Engineer: A tyrosine near the end of otoraplin from Aquarana catesbeiana marks the site facing our 65-residue minibinder.

The target sequence is: VYMQKLSDKKLCADDECIYAISFGRAEDDYNAPDCRFVNLKKGELVYIYTKLVKENDDAGEFWSGSVYSDQYRDQQGLVGYFPSSLVTELTVYKDELQELPTTAVDFYCD

The starting binder is: SRERRRVIREIREMIRLLERFDDEDIQYFVERARRIIDNPRVPLFFLYNLLRKARNVYRHALRAQ

In silico complex, binder last:
């Protein structure tokens, strides 16, 4: 299903957006409204891979990441978006980020 | 590793299928995927997510035809 872009620009730790920017903790529950997003439960730890550049005040700021779990090391959770306001960064791995364009593929999901 | 090679092989197959579509976002994805699978330092979990994304992109591309 075609999904509207959340932003035209993203910030990444590297030019392929492979490596985590930071590691954080969810401060509250989040129920994903569609497949672009991921569910969070309060207290879950997350790796953060991209930070979308805020488009306007209405949309808020979204990051992408995956929930960390020892039980799923080989198949860690799906990567998806969530509001940055719900996550506190505990460890920041990369301070100087690269600004890159998004494409429609960044928001494709099933 | 054996699993890593298997996943990369599956990603290559998806690249072959996707490179035939006349869509600039898909072609950008394909070029990025090529660079990623040639990088020996990319973690296996990222390759799994890349493969999942490639399959998703392919399904969307077929529906758009």

Analyst: Every structure and binding effect discussed here is a model's prediction, not an experimental finding.

Engineer: What does the binder mutant N39I+R52Y do?

Analyst: Loop residue Asn39 grazes target Tyr19, and Arg52 in helix 3 rests against target Leu78. The modelled interaction is essentially unchanged. Ile39 makes only glancing contacts and Tyr52 meets target Gly77 instead, apparently an even trade. The starting binder remains the parent sequence.

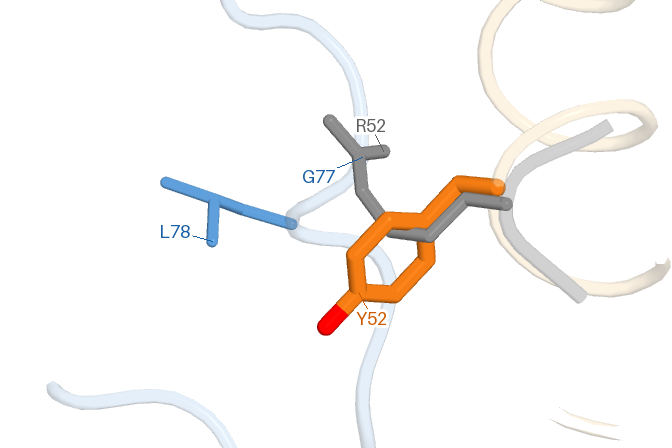
R52Y beside target Gly77 and Leu78, with the old side chain gray, the new one orange and target residues blue. Only one of the repeated predictions is pictured each time, with dashes for its possible hydrogen bonds; the text follows the consensus of the predictions, so the two can differ.

Engineer: And R32K+N56V?

Analyst: Arg32 in helix 2 forms a salt bridge and backbone hydrogen bond with target Glu16; Asn56 in helix 3 hydrogen-bonds to target Cys109 and Asp110. The modelled interaction gets stronger, so both mutations carry forward. Those bonds disappear, but Val56 lies against target Tyr108, Cys109 and Asp110. That packing may outweigh Lys32 approaching the like-charged target Lys10, though neither mutation is isolated.

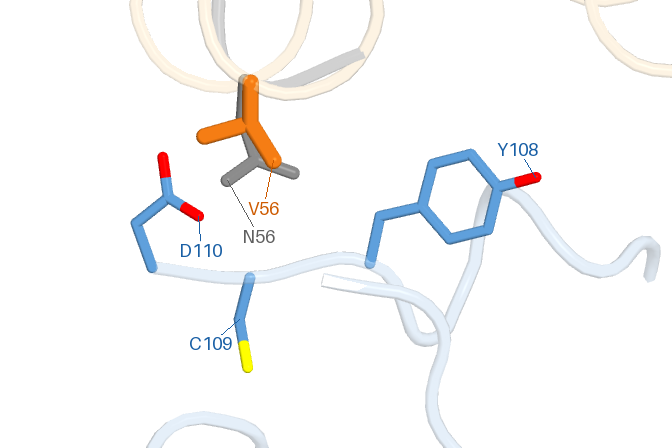
N56V beside target Tyr108, Cys109 and Asp110.

Engineer: What about K32R+F45H+K53Q?

Analyst: Lys32 touches target Glu16. In helix 3, Phe45 meets target Tyr49, and Lys53 hydrogen-bonds to the target backbone at Val105 and Tyr108. The modelled interaction holds level, and the parent sequence stays. Arg32 regains its salt bridge and His45 bonds to target Tyr49, perhaps offsetting the bonds lost with Gln53.

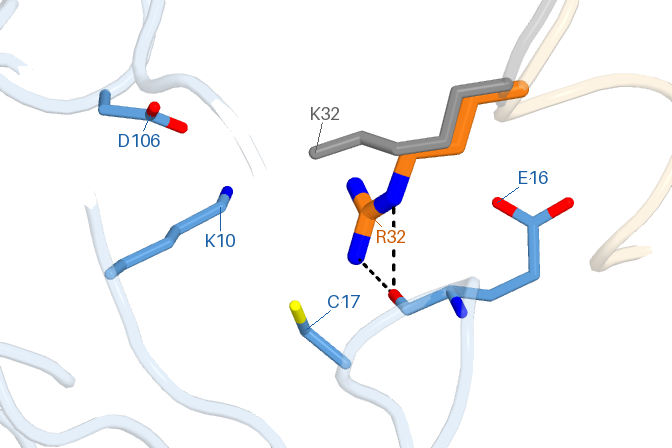
K32R near target Lys10 and Glu16.

Engineer: How does F45H+N49R+V56N fare?

Analyst: Phe45 and Val56 pack as described, while Asn49 in helix 3 bonds to the target backbone at Gly77 and Val79. The modelled interaction gets slightly stronger, making this the parent sequence. Arg49 spans target Tyr49, Gln76 and Val79, Asn56 bonds to target Cys109 again, and His45 makes little contact. Arginine's reach may help, but the credit cannot be divided.

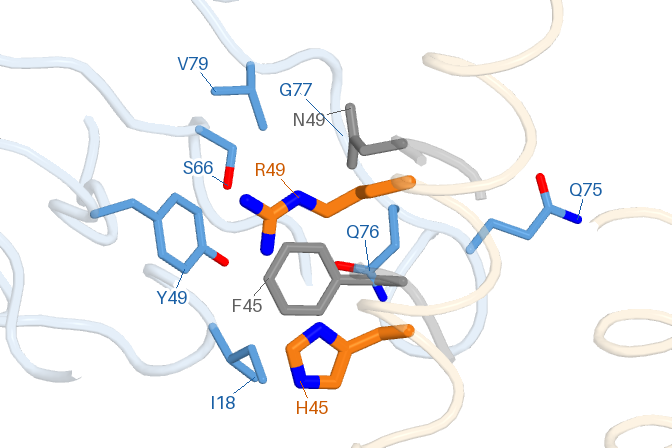
N49R+F45H near target Tyr49, Gln76 and Val79.

Engineer: What happens with H45N+Y48K?

Analyst: His45 skims target Tyr49 and Gln76; Tyr48, also in helix 3, brushes that same glutamine. There is no appreciable change in the modelled interaction, so neither mutation is kept. Asn45 and Lys48 hydrogen-bond to target Asp74 and Gln75 respectively, possibly gaining little over bonds to water.

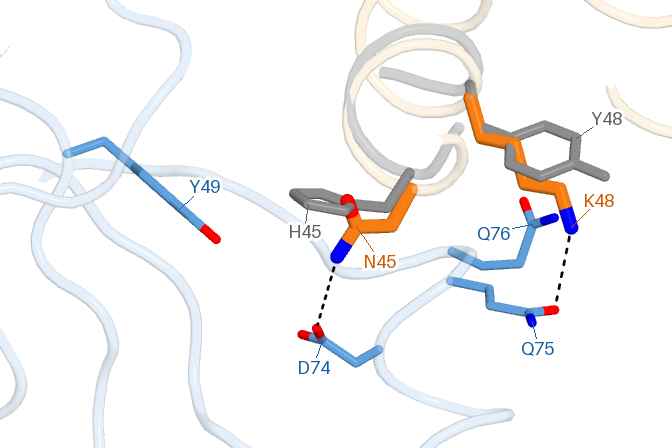
H45N+Y48K near target Asp74, Gln75 and Gln76.

Engineer: And K32R+F46K+K53Q?

Analyst: Lys32 sits near target Lys10, Phe46 in helix 3 covers target Ile18, and Lys53 bonds to target Val105. The modelled interaction gets weaker. Arg32 and Lys46 find backbone bonds at target Glu16 and Ile18, but Gln53 hardly reaches Val105. The lost Lys53 bond, or a charge against nonpolar Ile18, could be responsible.

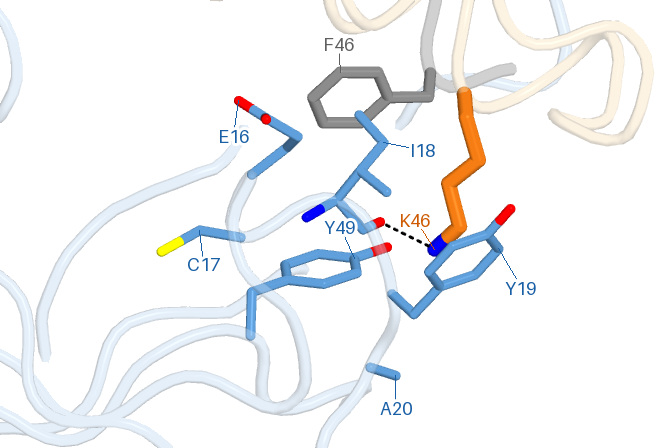
F46K beside target Ile18 and Tyr19.

Engineer: What does R49F+V57M give?

Analyst: Arg49 contacts target Tyr49, Gln76 and Val79, and Val57 in helix 3 nestles against target Val105 and Tyr108. The modelled interaction becomes far weaker. The binder cannot be placed reliably, so there are no new contacts to explain why.

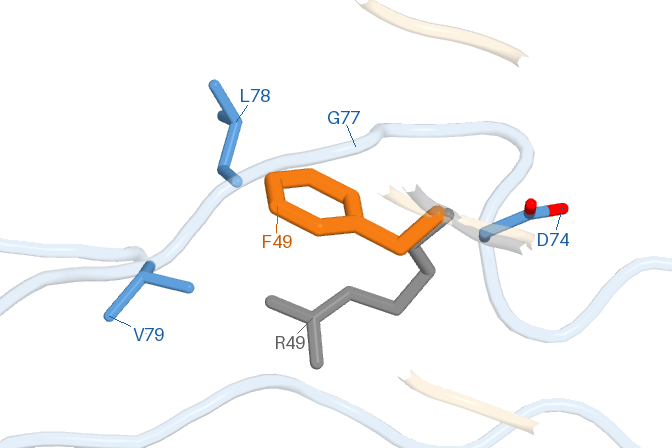
R49F near target Gly77, Leu78 and Val79, with the old binder overlaid on the new pose.

Engineer: How about F46K+R49N?

Analyst: Phe46 covers target Ile18, and Arg49 spans the patch around target Val79. This mutant weakens the modelled interaction. Lys46 bonds to the backbone of target Ile18, while Asn49 bonds to target Gln76 without reaching Tyr49 or Val79. Both Lys46 mutants lose ground, suggesting phenylalanine suits that nonpolar spot better, although neither isolates it.

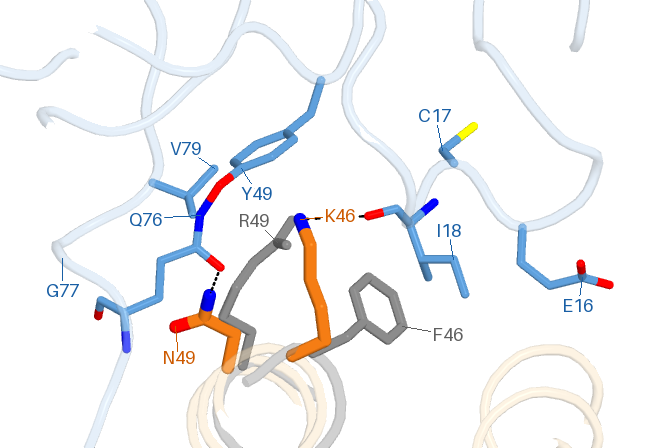
F46K+R49N near target Ile18, Tyr49 and Gln76.

Engineer: And Y28R+R52Q?

Analyst: Tyr28 in helix 2 leans on target Thr103. Arg52 bonds to the backbone of target Gln76 and touches Leu78 and Asp110. A much weaker modelled interaction results. Both replacements make only faint contact, and binder Asp25 loses its bond to target Ala104, so two parts of the interface probably loosen together.

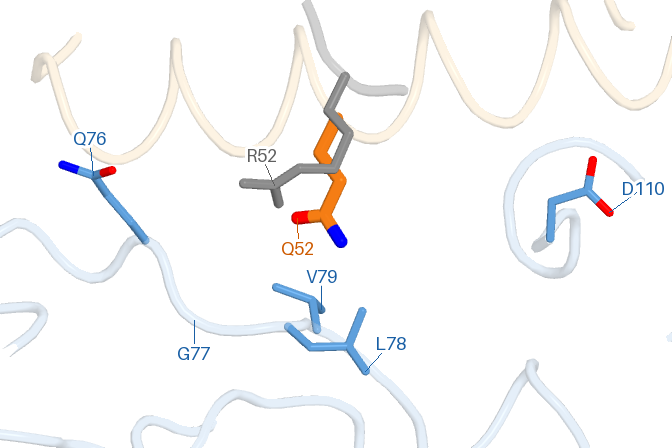
R52Q near target Gln76, Leu78 and Asp110.

Engineer: What comes of D25Q+F29V+F46I?

Analyst: In helix 2, Asp25 contacts target Thr103 and Ala104, and Phe29 meets target Val105; Phe46 covers target Ile18. The modelled interaction weakens sharply. Ile46 still reaches Ile18, but Gln25 only grazes Val105, Val29 has no lasting partner, and the binder shifts. Valine may be too short to replace the ring, though the blame could be shared.

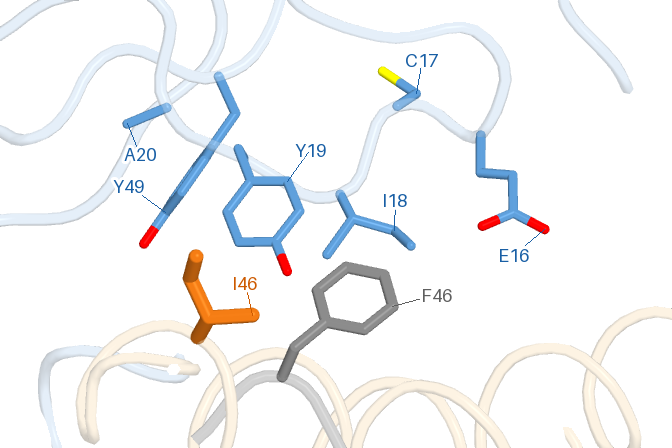
F46I beside target Ile18 and Tyr19.

Engineer: What about P43L+R49F+K53Q?

Analyst: Loop residue Pro43 rests on target Tyr19, Arg49 spans its patch, and Lys53 bonds to target Val105. The modelled interaction gets far weaker, with no dependable arrangement to inspect. Both Phe49 mutants end this way, which casts suspicion on the rigid ring without proving it responsible.

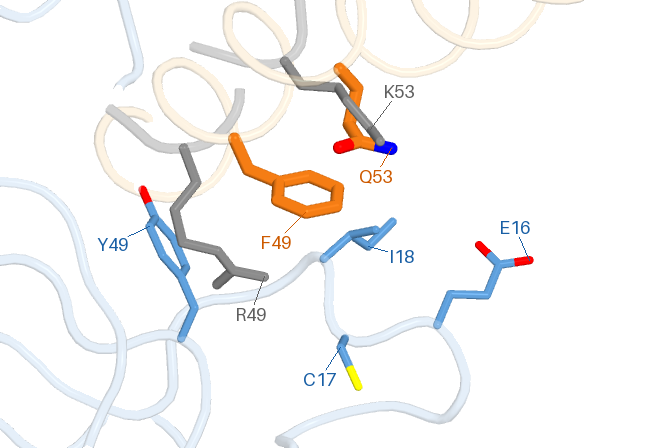
R49F+K53Q with target Glu16, Cys17, Ile18 and Tyr49, the old binder overlaid on the new pose.

Engineer: And K32Y alone?

Analyst: Lys32 sits close to the positive charge of target Lys10. The modelled interaction gets stronger, and the mutation joins the parent sequence, its first change since F45H+N49R+V56N. Tyr32 lies against target Glu16 and hydrogen-bonds to its backbone, while binder Ile36 moves onto target Ile18. Tyrosine likely relieves repulsion while adding packing.

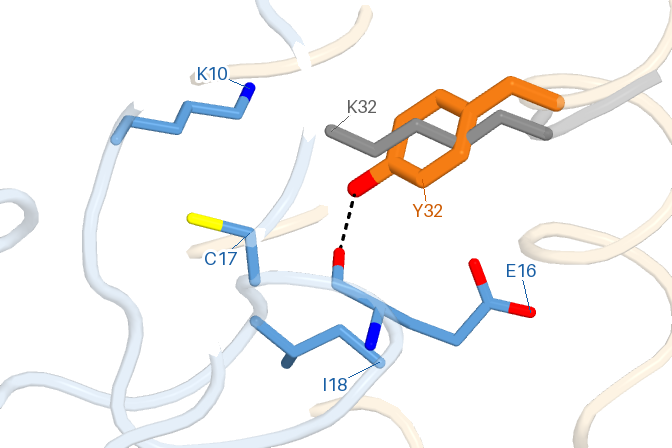
K32Y near target Lys10, Glu16 and Ile18.

Engineer: What does D25F do?

Analyst: Asp25 sits against target Thr103 and Ala104. The modelled interaction is much weaker, so aspartate stays. Phe25 reaches target Tyr2, Ala104, Val105 and Tyr108, but binder Phe29 loses target Val105 and binder Tyr32 loses target Glu16. The bulky ring seems to gain its contacts at its neighbours' expense.

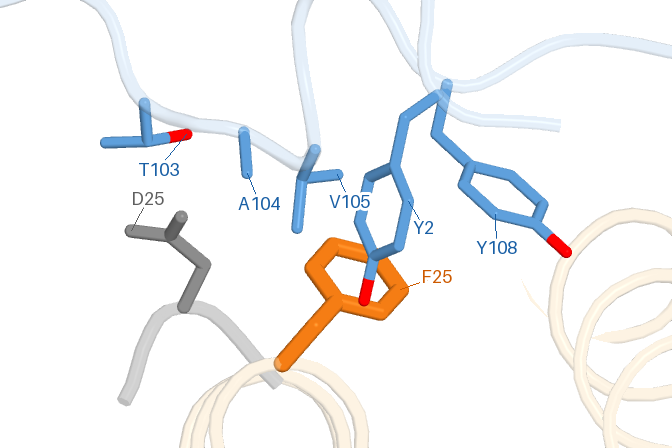
D25F among target Tyr2, Thr103, Ala104, Val105 and Tyr108.

Engineer: And R49D?

Analyst: Arg49 lies against target Tyr49 and Val79. This single mutation makes the modelled interaction far weaker and leaves no trustworthy placement. Since similarly sized asparagine is accommodated here, negative charge is a likelier culprit than shortness alone.

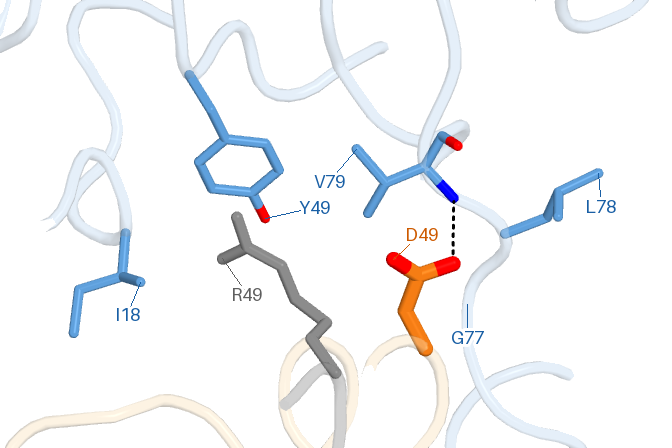
R49D near target Tyr49 and Val79.

Engineer: Which design comes out best overall?

Analyst: The K32Y mutant, which is R32Y+F45H+N49R relative to the start. Its modelled interaction is far stronger than the starting binder's, and its interface is predicted with confidence.

Its sequence is: SRERRRVIREIREMIRLLERFDDEDIQYFVEYARRIIDNPRVPLHFLYRLLRKARNVYRHALRAQ

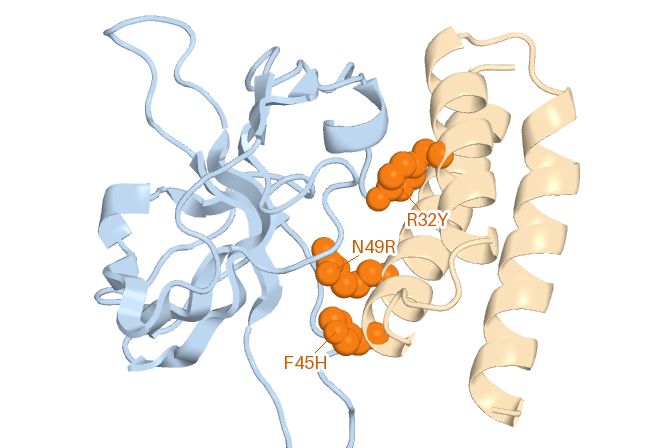
The final complex, with the target pale blue, the binder pale orange and the R32Y+F45H+N49R side chains as orange spheres.

Engineer: So what does this target want from a binder?

Analyst: The predictions favor tyrosine at binder position 32 against target Glu16, arginine at 49 across target Tyr49 and Val79, and compact aspartate at 25 beside target Thr103 and Ala104. Single mutants argue against lysine at 32, an acid at 49 and a bulky ring at 25.

Less certainly, combined mutations favor keeping the binder's aromatic Tyr28, Phe29 and Phe46 on target Thr103, Val105 and Ile18, keeping its long, basic Arg52 and Lys53, and avoiding phenylalanine at 49. Binder position 56 accommodates asparagine or valine beside target Cys109. Throughout, the predictions warn against buying new contacts by disturbing existing ones.